The starting design is a helical minibinder of 93 residues. It sits against acylphosphatase from an unclassified member of the Elusimicrobiota, and the target sequence shown may be one domain of that protein. Every structure here is a model, and every gain or loss in binding is a computed forecast, not a measurement.

The target sequence is: MVESCHIIFKGRVQGVGFRYTVMDIARTYPVKGFVRNLITGDVEVKVEGEKKIIEDFIKSIEKEMKRYIRKSEIDWGEYSGEFSKFEVRF

The starting design is: MKKVEEMTIEEKLEIARESIKEELAKIKGPPTDDELSEIGEKAMKRIEKELGPEEAKKFKKGKGGEGMMKFMDRMQEINNEEAYKYMKRLEAQ

Co-folded model of the target and the binder:
């Protein structure tokens, strides 16, 4: 039922309020995980929750930040249970 | 003593730099993205410990806000700077 999803957002995604937007959206979904900027210039999200909820969460991010996102690389994986909240990280 | 001054942004960044240098010294070779992430998170916790209870509470509550994210970007710059310096020192050995 619960799953893990790893997303790399590519594009003009740093310095444009991307992480703030992800945090703001995450407040409205029952998801846990993190968002962070990568040294490559990409934004990484790791998120756990029910699959449909995660899909809707990702769609909300892509809708809000459409003009900045060139590509979203999405990988599904096993639930880890390691997150207690959704937060910004390094 | 009557006036407890809050730690400045630059004082926090210096605590972060020292924490980052200490943690990098434990890593052999180039740090991975995950290792750099952990180093940054440990530096944030080091700052929290240096703050008084009231300031630590505010600092933790600010995480996720726009101002804190800009602060974290400055820490990322320090993280990258120190990692580069560390790698150059290892090459010189």
């Amino acid at each position: 039922m619960v799953e893990s999803c790893h997303i790399i957002f590519k594009g003009r995604v740093q310095g444009v309020g991307f992480r703030y937007t992800v945090m703001d959206i995450a407040r409205t979904y029952p998801v846990k995980g993190f968002v962070r900027n990568l040294i490559t210039g990409d934004v990484e999200v790791k998120v756990e929750g029910e699959k449909k909820i995660i899909e809707d969460f990702i769609k909300s991010i892509e809708k809000e930040m459409k003009r900045y996102i060139r590509k979203s690389e999405i990988d599904w994986g096993e639930y880890s249970g390691e997150f207690s909240k959704f937060e910004v990280r390094f | 003593m009557k006036k407890v001054e809050e730690m400045t942004i630059e004082e926090k960044l210096e605590i972060a730099r020292e924490s980052i240098k200490e943690e990098l010294a434990k890593i052999k070779g180039p740090p991975t993205d995950d290792e750099l992430s952990e180093i940054g998170e440990k530096a944030m916790k080091r700052i929290e410990k240096e703050l008084g209870p009231e300031e630590a509470k505010k600092f933790k509550k600010g995480k996720g806000g726009e101002g804190m994210m800009k602060f974290m970007d400055r820490m990322q710059e320090i993280n990258n700077e120190e990692a580069y310096k560390y790698m150059k020192r290892l090459e010189a050995q």

Two of the binder's helices do most of the work. On helix 2, Asp33 makes a backbone hydrogen bond to the target's Arg36 and packs on its Ile39, while Asp34 forms a salt bridge with Arg36. Ser37 hydrogen-bonds to Arg36 and to the backbone of the target's Phe90, near the end of its chain. Glu41 also bonds to that backbone and rests on Arg89, and Met44 covers Phe90. On helix 4, Met69, Met72 and Met75 lie over a largely nonpolar patch around Tyr20, Val88 and Phe90, and Asp73 pairs with Arg19. Lys63, on helix 3, packs on Val88.

The first round tests Met69Glu on helix 4. Met69 packs on the target's Arg19, Tyr20, Met23 and Val88. The variant is predicted to bind worse, so the starting design remains the working design. The model no longer places the binder with confidence, probably because a charged side chain is a poor substitute for a nonpolar one beside Met23 and Val88.

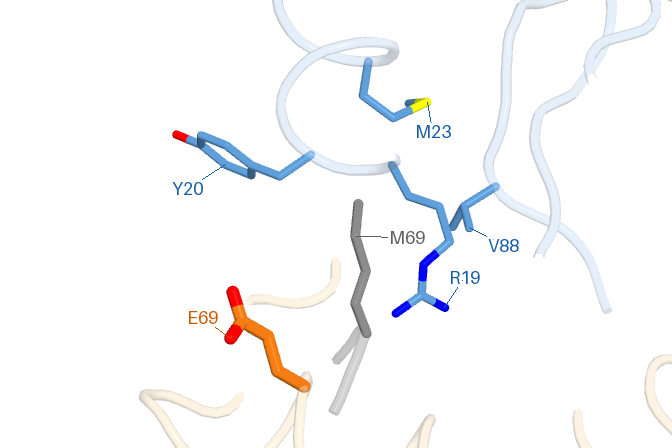
Met69Glu laid onto the earlier design's pose, with the old side chain in gray, the new one in orange and the target's Arg19, Tyr20, Met23 and Val88 in blue. In every panel, a dashed line is a polar contact in that particular model; the description keeps to bonds found in a majority of the models.

The next round takes up Glu41Leu on helix 2, where Glu41 packs on the target's Arg89 and hydrogen-bonds to the backbone of Phe90. This mutation is predicted to impair binding and is dropped. No dependable placement emerges; leucine is nonpolar and cannot supply the lost hydrogen bond, which may be part of the reason.

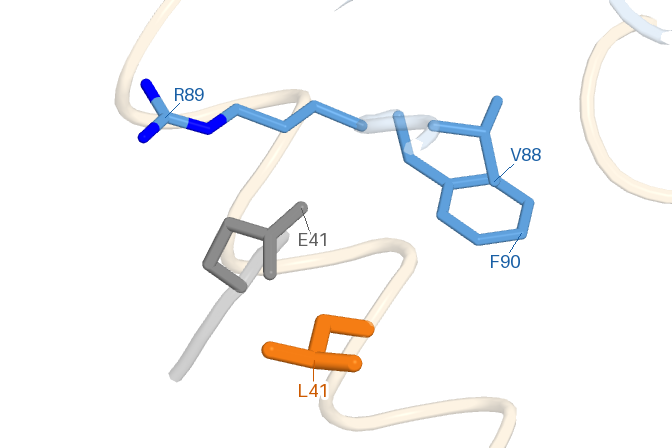
Glu41Leu beside the target's Val88, Arg89 and Phe90.

Four mutations then come together: Glu23Gln + Asp33Glu + Lys63Leu + Tyr84Arg. Asp33 has its backbone bond to the target's Arg36 and its packing on Ile39, and Lys63 packs on Val88; Glu23 and Tyr84 have no steady target contact. Predicted binding is improved, and all four are carried forward. Glu33 keeps the old contacts, adds packing on Leu38 and gains a side-chain hydrogen bond to the backbone of Ile39, whereas Leu63 loses Val88. The longer acid at 33 is a plausible contributor, but the round does not separate it from its companions.

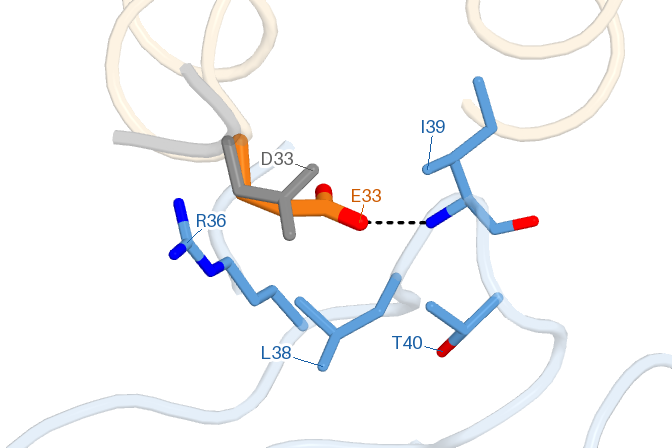
Asp33Glu beside the target's Arg36, Leu38, Ile39 and Thr40.

Against this new working design, the following round combines Glu33Asp + Glu41Asp + Met72Val + Asp73Asn. Glu33 has the contacts just described, Glu41 bonds to the backbone of the target's Phe90 and packs on its ring, Met72 covers Val88, Arg89 and Phe90, and Asp73 holds its salt bridge with Arg19. Predicted affinity decreases sharply, and the set is rejected. The model loses its confident placement. Asparagine is uncharged and cannot keep the salt bridge, but with three other contact residues altered, the blame cannot be assigned.

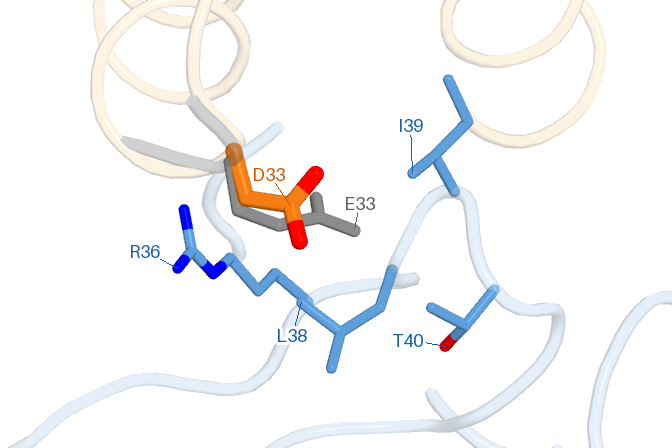
Glu33Asp beside the target's Arg36, Leu38, Ile39 and Thr40.

Asn80Phe is a single mutation on helix 4, at a position where asparagine packs only on the target's Ile39. The variant is expected to be a far stronger binder and becomes the working design. Phe80 packs on Asn37, Leu38 and Ile39 together. Nearby, Arg84 now packs on Ile39 and bonds to its backbone, and Gln76 reaches Phe90; in exchange, Glu41 gives up its hydrogen bond and Met69 its contact with Arg19. A large aromatic side chain likely suits this mostly nonpolar stretch better than a small polar one.

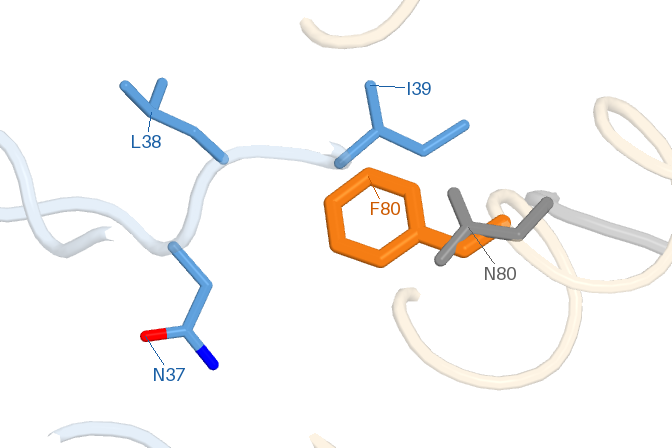
Asn80Phe beside the target's Asn37, Leu38 and Ile39.

Another combined round brings Leu36Met + Glu41Leu + Lys70Ile + Asp73Glu. Leu36 packs on the target's Ile39, Glu41 on Phe90, Lys70 only grazes Tyr20, and Asp73 pairs with Arg19. The combination is predicted to bind worse and goes no further. Met36 and Ile70 have no steady target contact, Leu41 has little, and Glu73 trades the salt bridge for a hydrogen bond to the backbone of Gly15. Losing the charge pairing with Arg19 may hurt, though the four effects cannot be told apart.

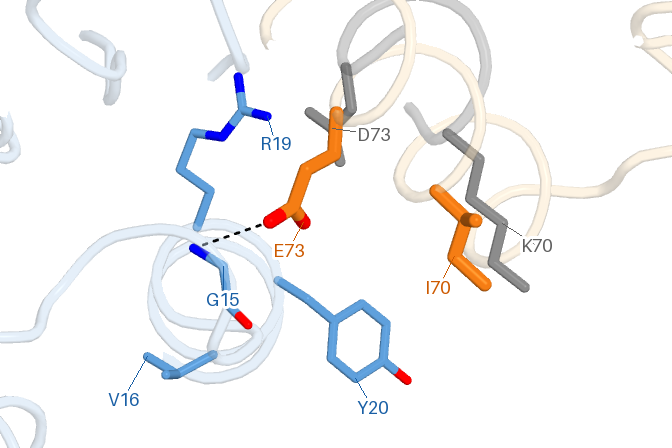
Asp73Glu and Lys70Ile beside the target's Gly15, Val16, Arg19 and Tyr20.

Tyr86Phe, also on helix 4, removes a single hydroxyl from a residue with no steady contact to the target. Even so, predicted binding is greatly reduced, and the working design keeps its tyrosine. The confident placement disappears, and the interface contacts offer no explanation. The hydroxyl might matter within the binder itself, but nothing here shows that.

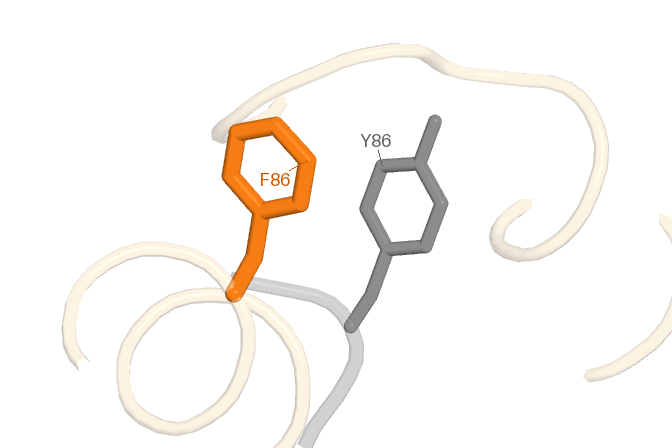
Tyr86Phe laid onto the earlier design's pose, with no target residue close enough to be drawn.

With Met75Val, the mutation falls on a helix 4 residue that packs on the target's Phe90. Predicted binding is essentially unchanged, so the methionine stays. Val75 still packs on Phe90, although Glu41 loses that ring and Met72 loses Val88. A smaller nonpolar side chain seems adequate here.

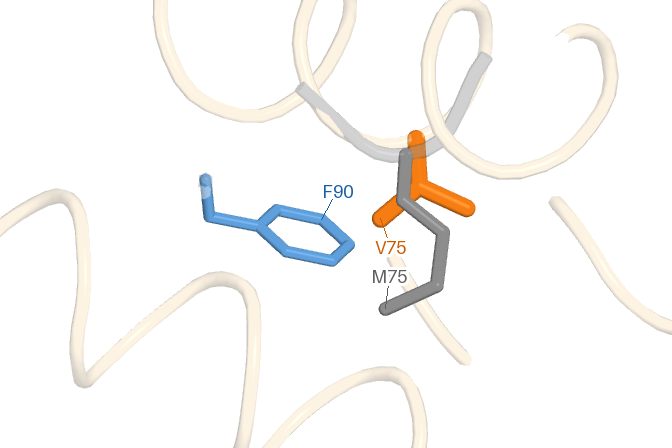
Met75Val beside the target's Phe90.

The round after that joins Glu33Lys + Glu41Asp + Gln76Arg + Arg84Lys. Glu33 packs on the target's Leu38 and Ile39 and bonds to the backbone of Ile39, Glu41 and Gln76 pack on Phe90, and Arg84 both packs on Ile39 and bonds to its backbone. The result is expected to be a much weaker binder and is discarded. The binder is no longer confidently placed. Lysine at 33 reverses the charge close to the target's Arg36, a likely source of repulsion, but the other three changes may matter as much.

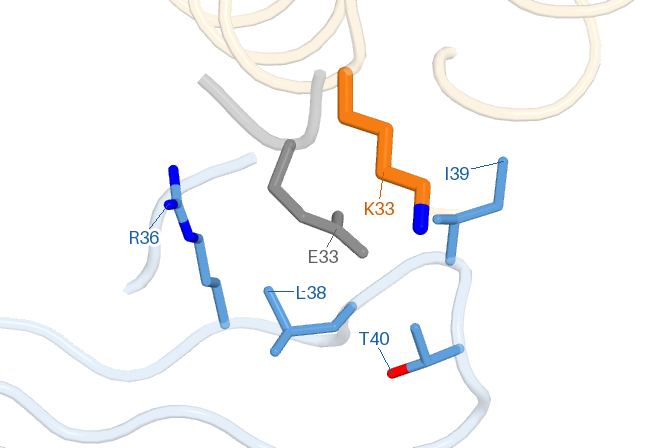
Glu33Lys beside the target's Arg36, Leu38, Ile39 and Thr40.

Glu41His addresses position 41 alone, where the glutamate now only packs on the target's Phe90. Predicted affinity holds steady, and the working design does not change. His41 makes only slight contact with Phe90. Since the glutamate had already lost its hydrogen bond there, little may have been left to lose.

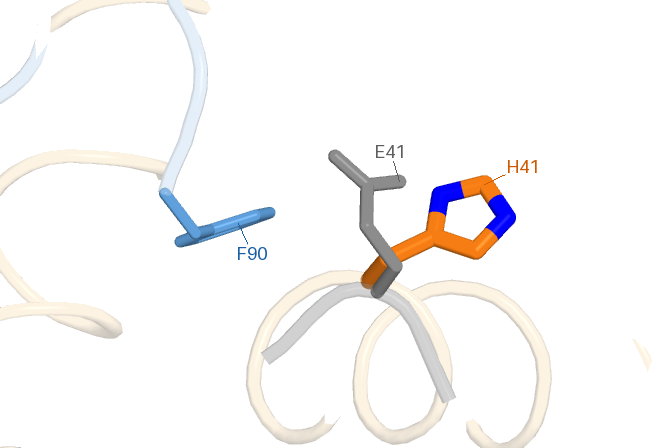
Glu41His beside the target's Phe90.

Ser37Gly + Lys70Asp + Met72Leu + Met75Leu are introduced as a group. Ser37 bonds to the backbone of the target's Phe90, Lys70 grazes Tyr20, Met72 covers Val88, Arg89 and Phe90, and Met75 packs on Phe90. The group is predicted to bind about as well as the working design, which therefore stands. Both leucines pack on Phe90, Asp70 makes a backbone hydrogen bond to Tyr20, and Gly37 barely meets Phe90. Nonpolar leucine appears to be a fair stand-in for methionine, though gains and losses within the group could be canceling.

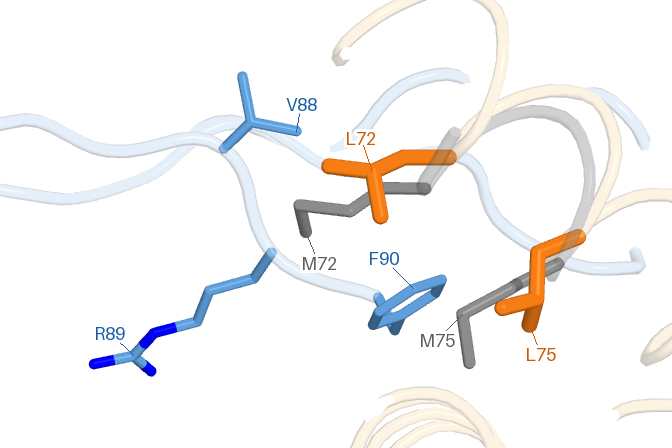
Met72Leu and Met75Leu beside the target's Val88, Arg89 and Phe90.

Phe80Met returns to the position that packs on the target's Asn37, Leu38 and Ile39. The variant is predicted to bind far worse and is left behind. Met80 keeps only Ile39, and Arg84 loses both its packing and its hydrogen bond there. Being nonpolar is apparently not enough at this position; the aromatic ring seems to matter.

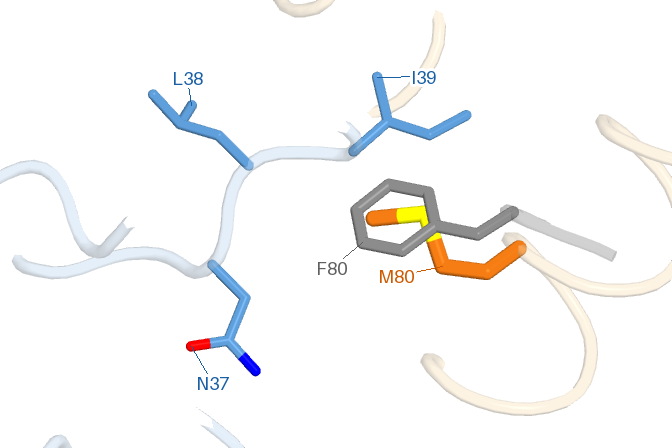
Phe80Met beside the target's Asn37, Leu38 and Ile39.

Met75Phe places an aromatic ring where methionine packs on the target's Phe90. This mutation is predicted to impair binding, and methionine is retained. Phe75 still packs on Phe90, and Gln76 picks up Arg19 and Asn37, but Gln76 leaves Phe90 and Met72 leaves Val88. The bulkier ring may disturb its neighbors.

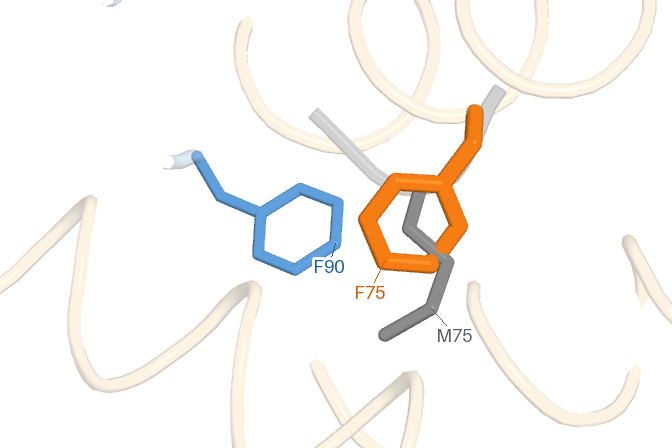
Met75Phe beside the target's Phe90.

Leu36Ala + Met72Ala + Phe80Trp + Arg84Phe change four contact residues at once. Leu36 packs on the target's Ile39, Met72 on Val88, Arg89 and Phe90, and Phe80 on Asn37, Leu38 and Ile39, while Arg84 packs on Ile39 and bonds to its backbone. Predicted binding is much reduced, and none of the four is kept. The placement is lost. Two alanines remove nonpolar surface, and phenylalanine cannot replace arginine's hydrogen bond, but no single culprit can be named.

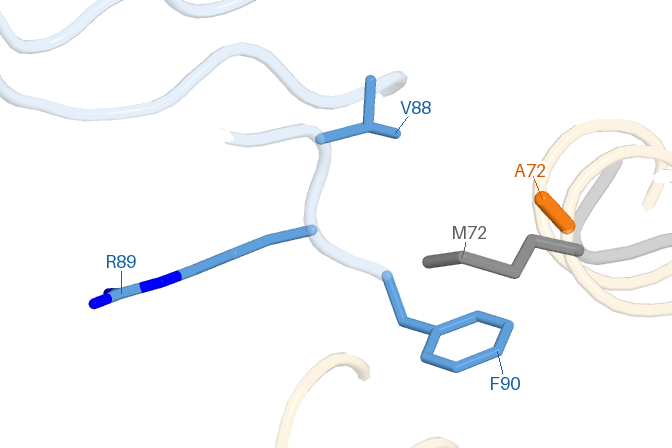
Met72Ala laid onto the earlier design's pose, beside the target's Val88, Arg89 and Phe90.

Leu36Lys + Glu41Arg + Gln76Leu + Phe80Ile touch both main helices. Leu36 packs on the target's Ile39, Glu41 and Gln76 on Phe90, and Phe80 on Asn37, Leu38 and Ile39. The combination is expected to be a far weaker binder and is turned down. Again the model finds no trustworthy placement. Charged lysine in place of leucine and the missing ring at 80 are both plausible causes, not separated here.

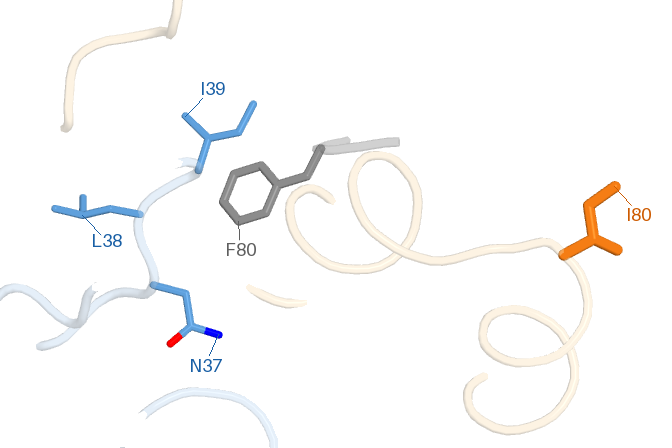
Phe80Ile laid onto the earlier design's pose, beside the target's Asn37, Leu38 and Ile39.

Phe80Gly isolates position 80 once more, with the same three target residues under the phenylalanine. Predicted affinity falls steeply, and Phe80 stays. The placement is no longer confident, as might be expected when glycine leaves no side chain to cover Leu38 and Ile39.

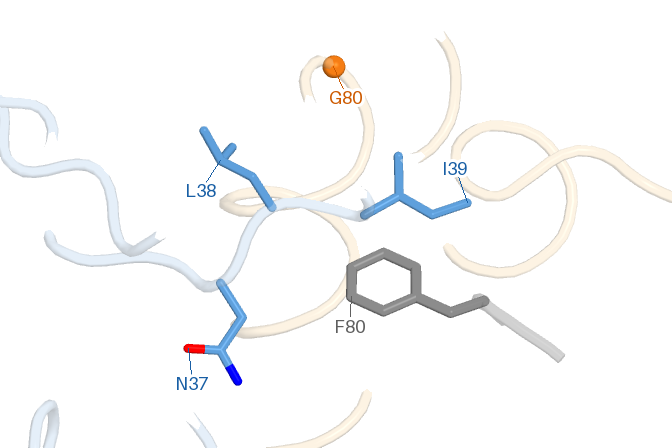
Phe80Gly laid onto the earlier design's pose, beside the target's Asn37, Leu38 and Ile39.

Gly40Met is on helix 2, where glycine scarcely meets the target's Phe90. The mutation is predicted to improve binding and enters the working design. Met40 packs on Phe90, and Met69 now joins it there, while Glu41 and Met44 let go of the ring and Met72 leaves Val88. A nonpolar side chain probably covers the aromatic ring in a way glycine cannot.

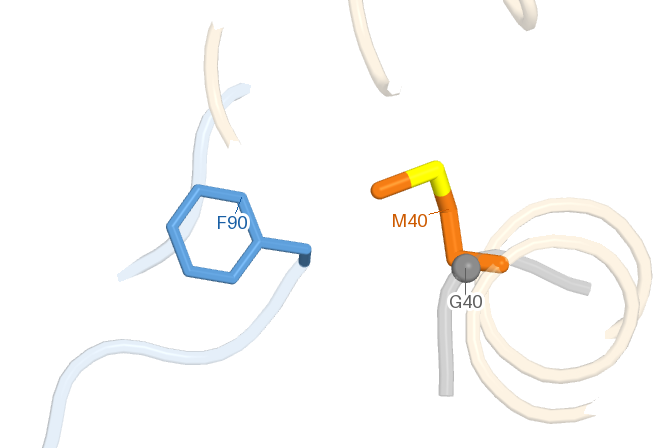
Gly40Met beside the target's Phe90.

Ser37Gly + Met69Glu + Met72Trp + Phe80Leu form one more set. Ser37 bonds to the target's Arg36 and to the backbone of Phe90, Met69 packs on Tyr20, Val88 and Phe90, Met72 on Phe90, and Phe80 on Asn37, Leu38 and Ile39. The set is predicted to bind far worse and is not adopted. The binder shifts to a different pose: Glu69 forms a salt bridge with Arg19, and Trp72 spreads over Arg19, Tyr20, Val88 and Phe90, but Gly37 and Leu80 have no steady contact. New contacts near Arg19 evidently do not make up for the whole change.

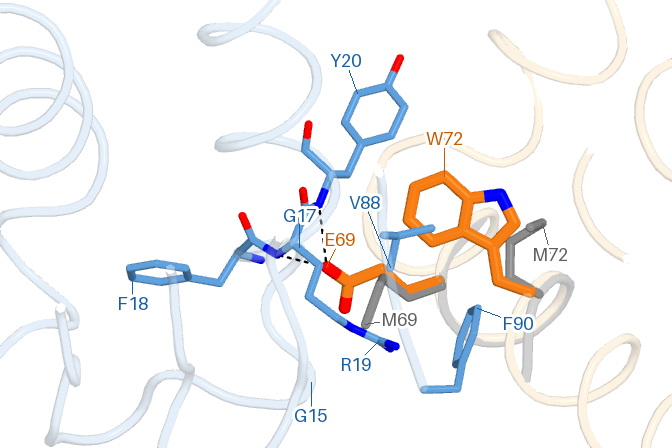
Met69Glu and Met72Trp, with the old binder laid onto the new pose, beside the target's Gly15, Gly17, Phe18, Arg19, Tyr20, Val88 and Phe90.

The best design overall is therefore the one completed by Gly40Met, predicted to bind far better than the starting design: MKKVEEMTIEEKLEIARESIKEQLAKIKGPPTEDELSEIMEKAMKRIEKELGPEEAKKFKKGLGGEGMMKFMDRMQEINFEEARKYMKRLEAQ

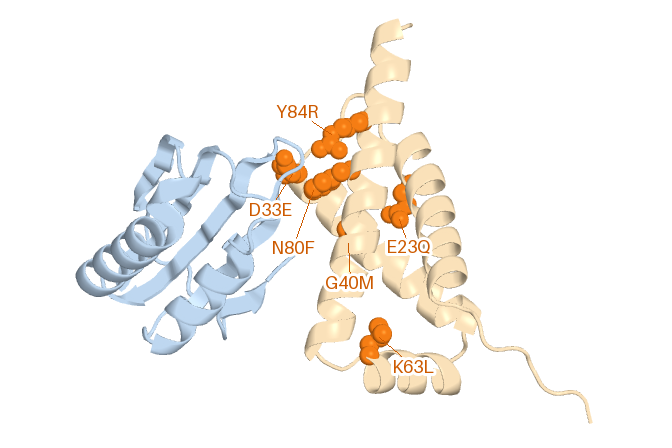
The whole final complex, with the target in pale blue, the binder in pale orange and the side chains that differ from the start as orange spheres.

Taken together, the predictions favor a binder that covers two nonpolar areas and answers the arginines beside them. Position 80 carries the clearest lesson: it wants phenylalanine over the target's Leu38 and Ile39. Methionine and glycine each fail there alone, and leucine, isoleucine and tryptophan appear only in failed combinations. Around Phe90, position 40 favors methionine over glycine. Position 75 accepts methionine or valine, and probably leucine, but not phenylalanine. Position 69 favors methionine, and glutamate is best avoided. Leucine at 72 is tolerated in company, while the other replacements there were never tested alone.

Acids at 34 and 73 pair with Arg36 and Arg19, so keeping them is sensible, though no round isolates either one. Glu33 and Arg84 make useful-looking contacts with Ile39, but their value is likewise inferred from combinations. Position 41 is more forgiving once Phe80 is present, since histidine costs nothing there. Tyr86 should be left alone even though it touches nothing on the target, a reminder that contacts do not explain every prediction.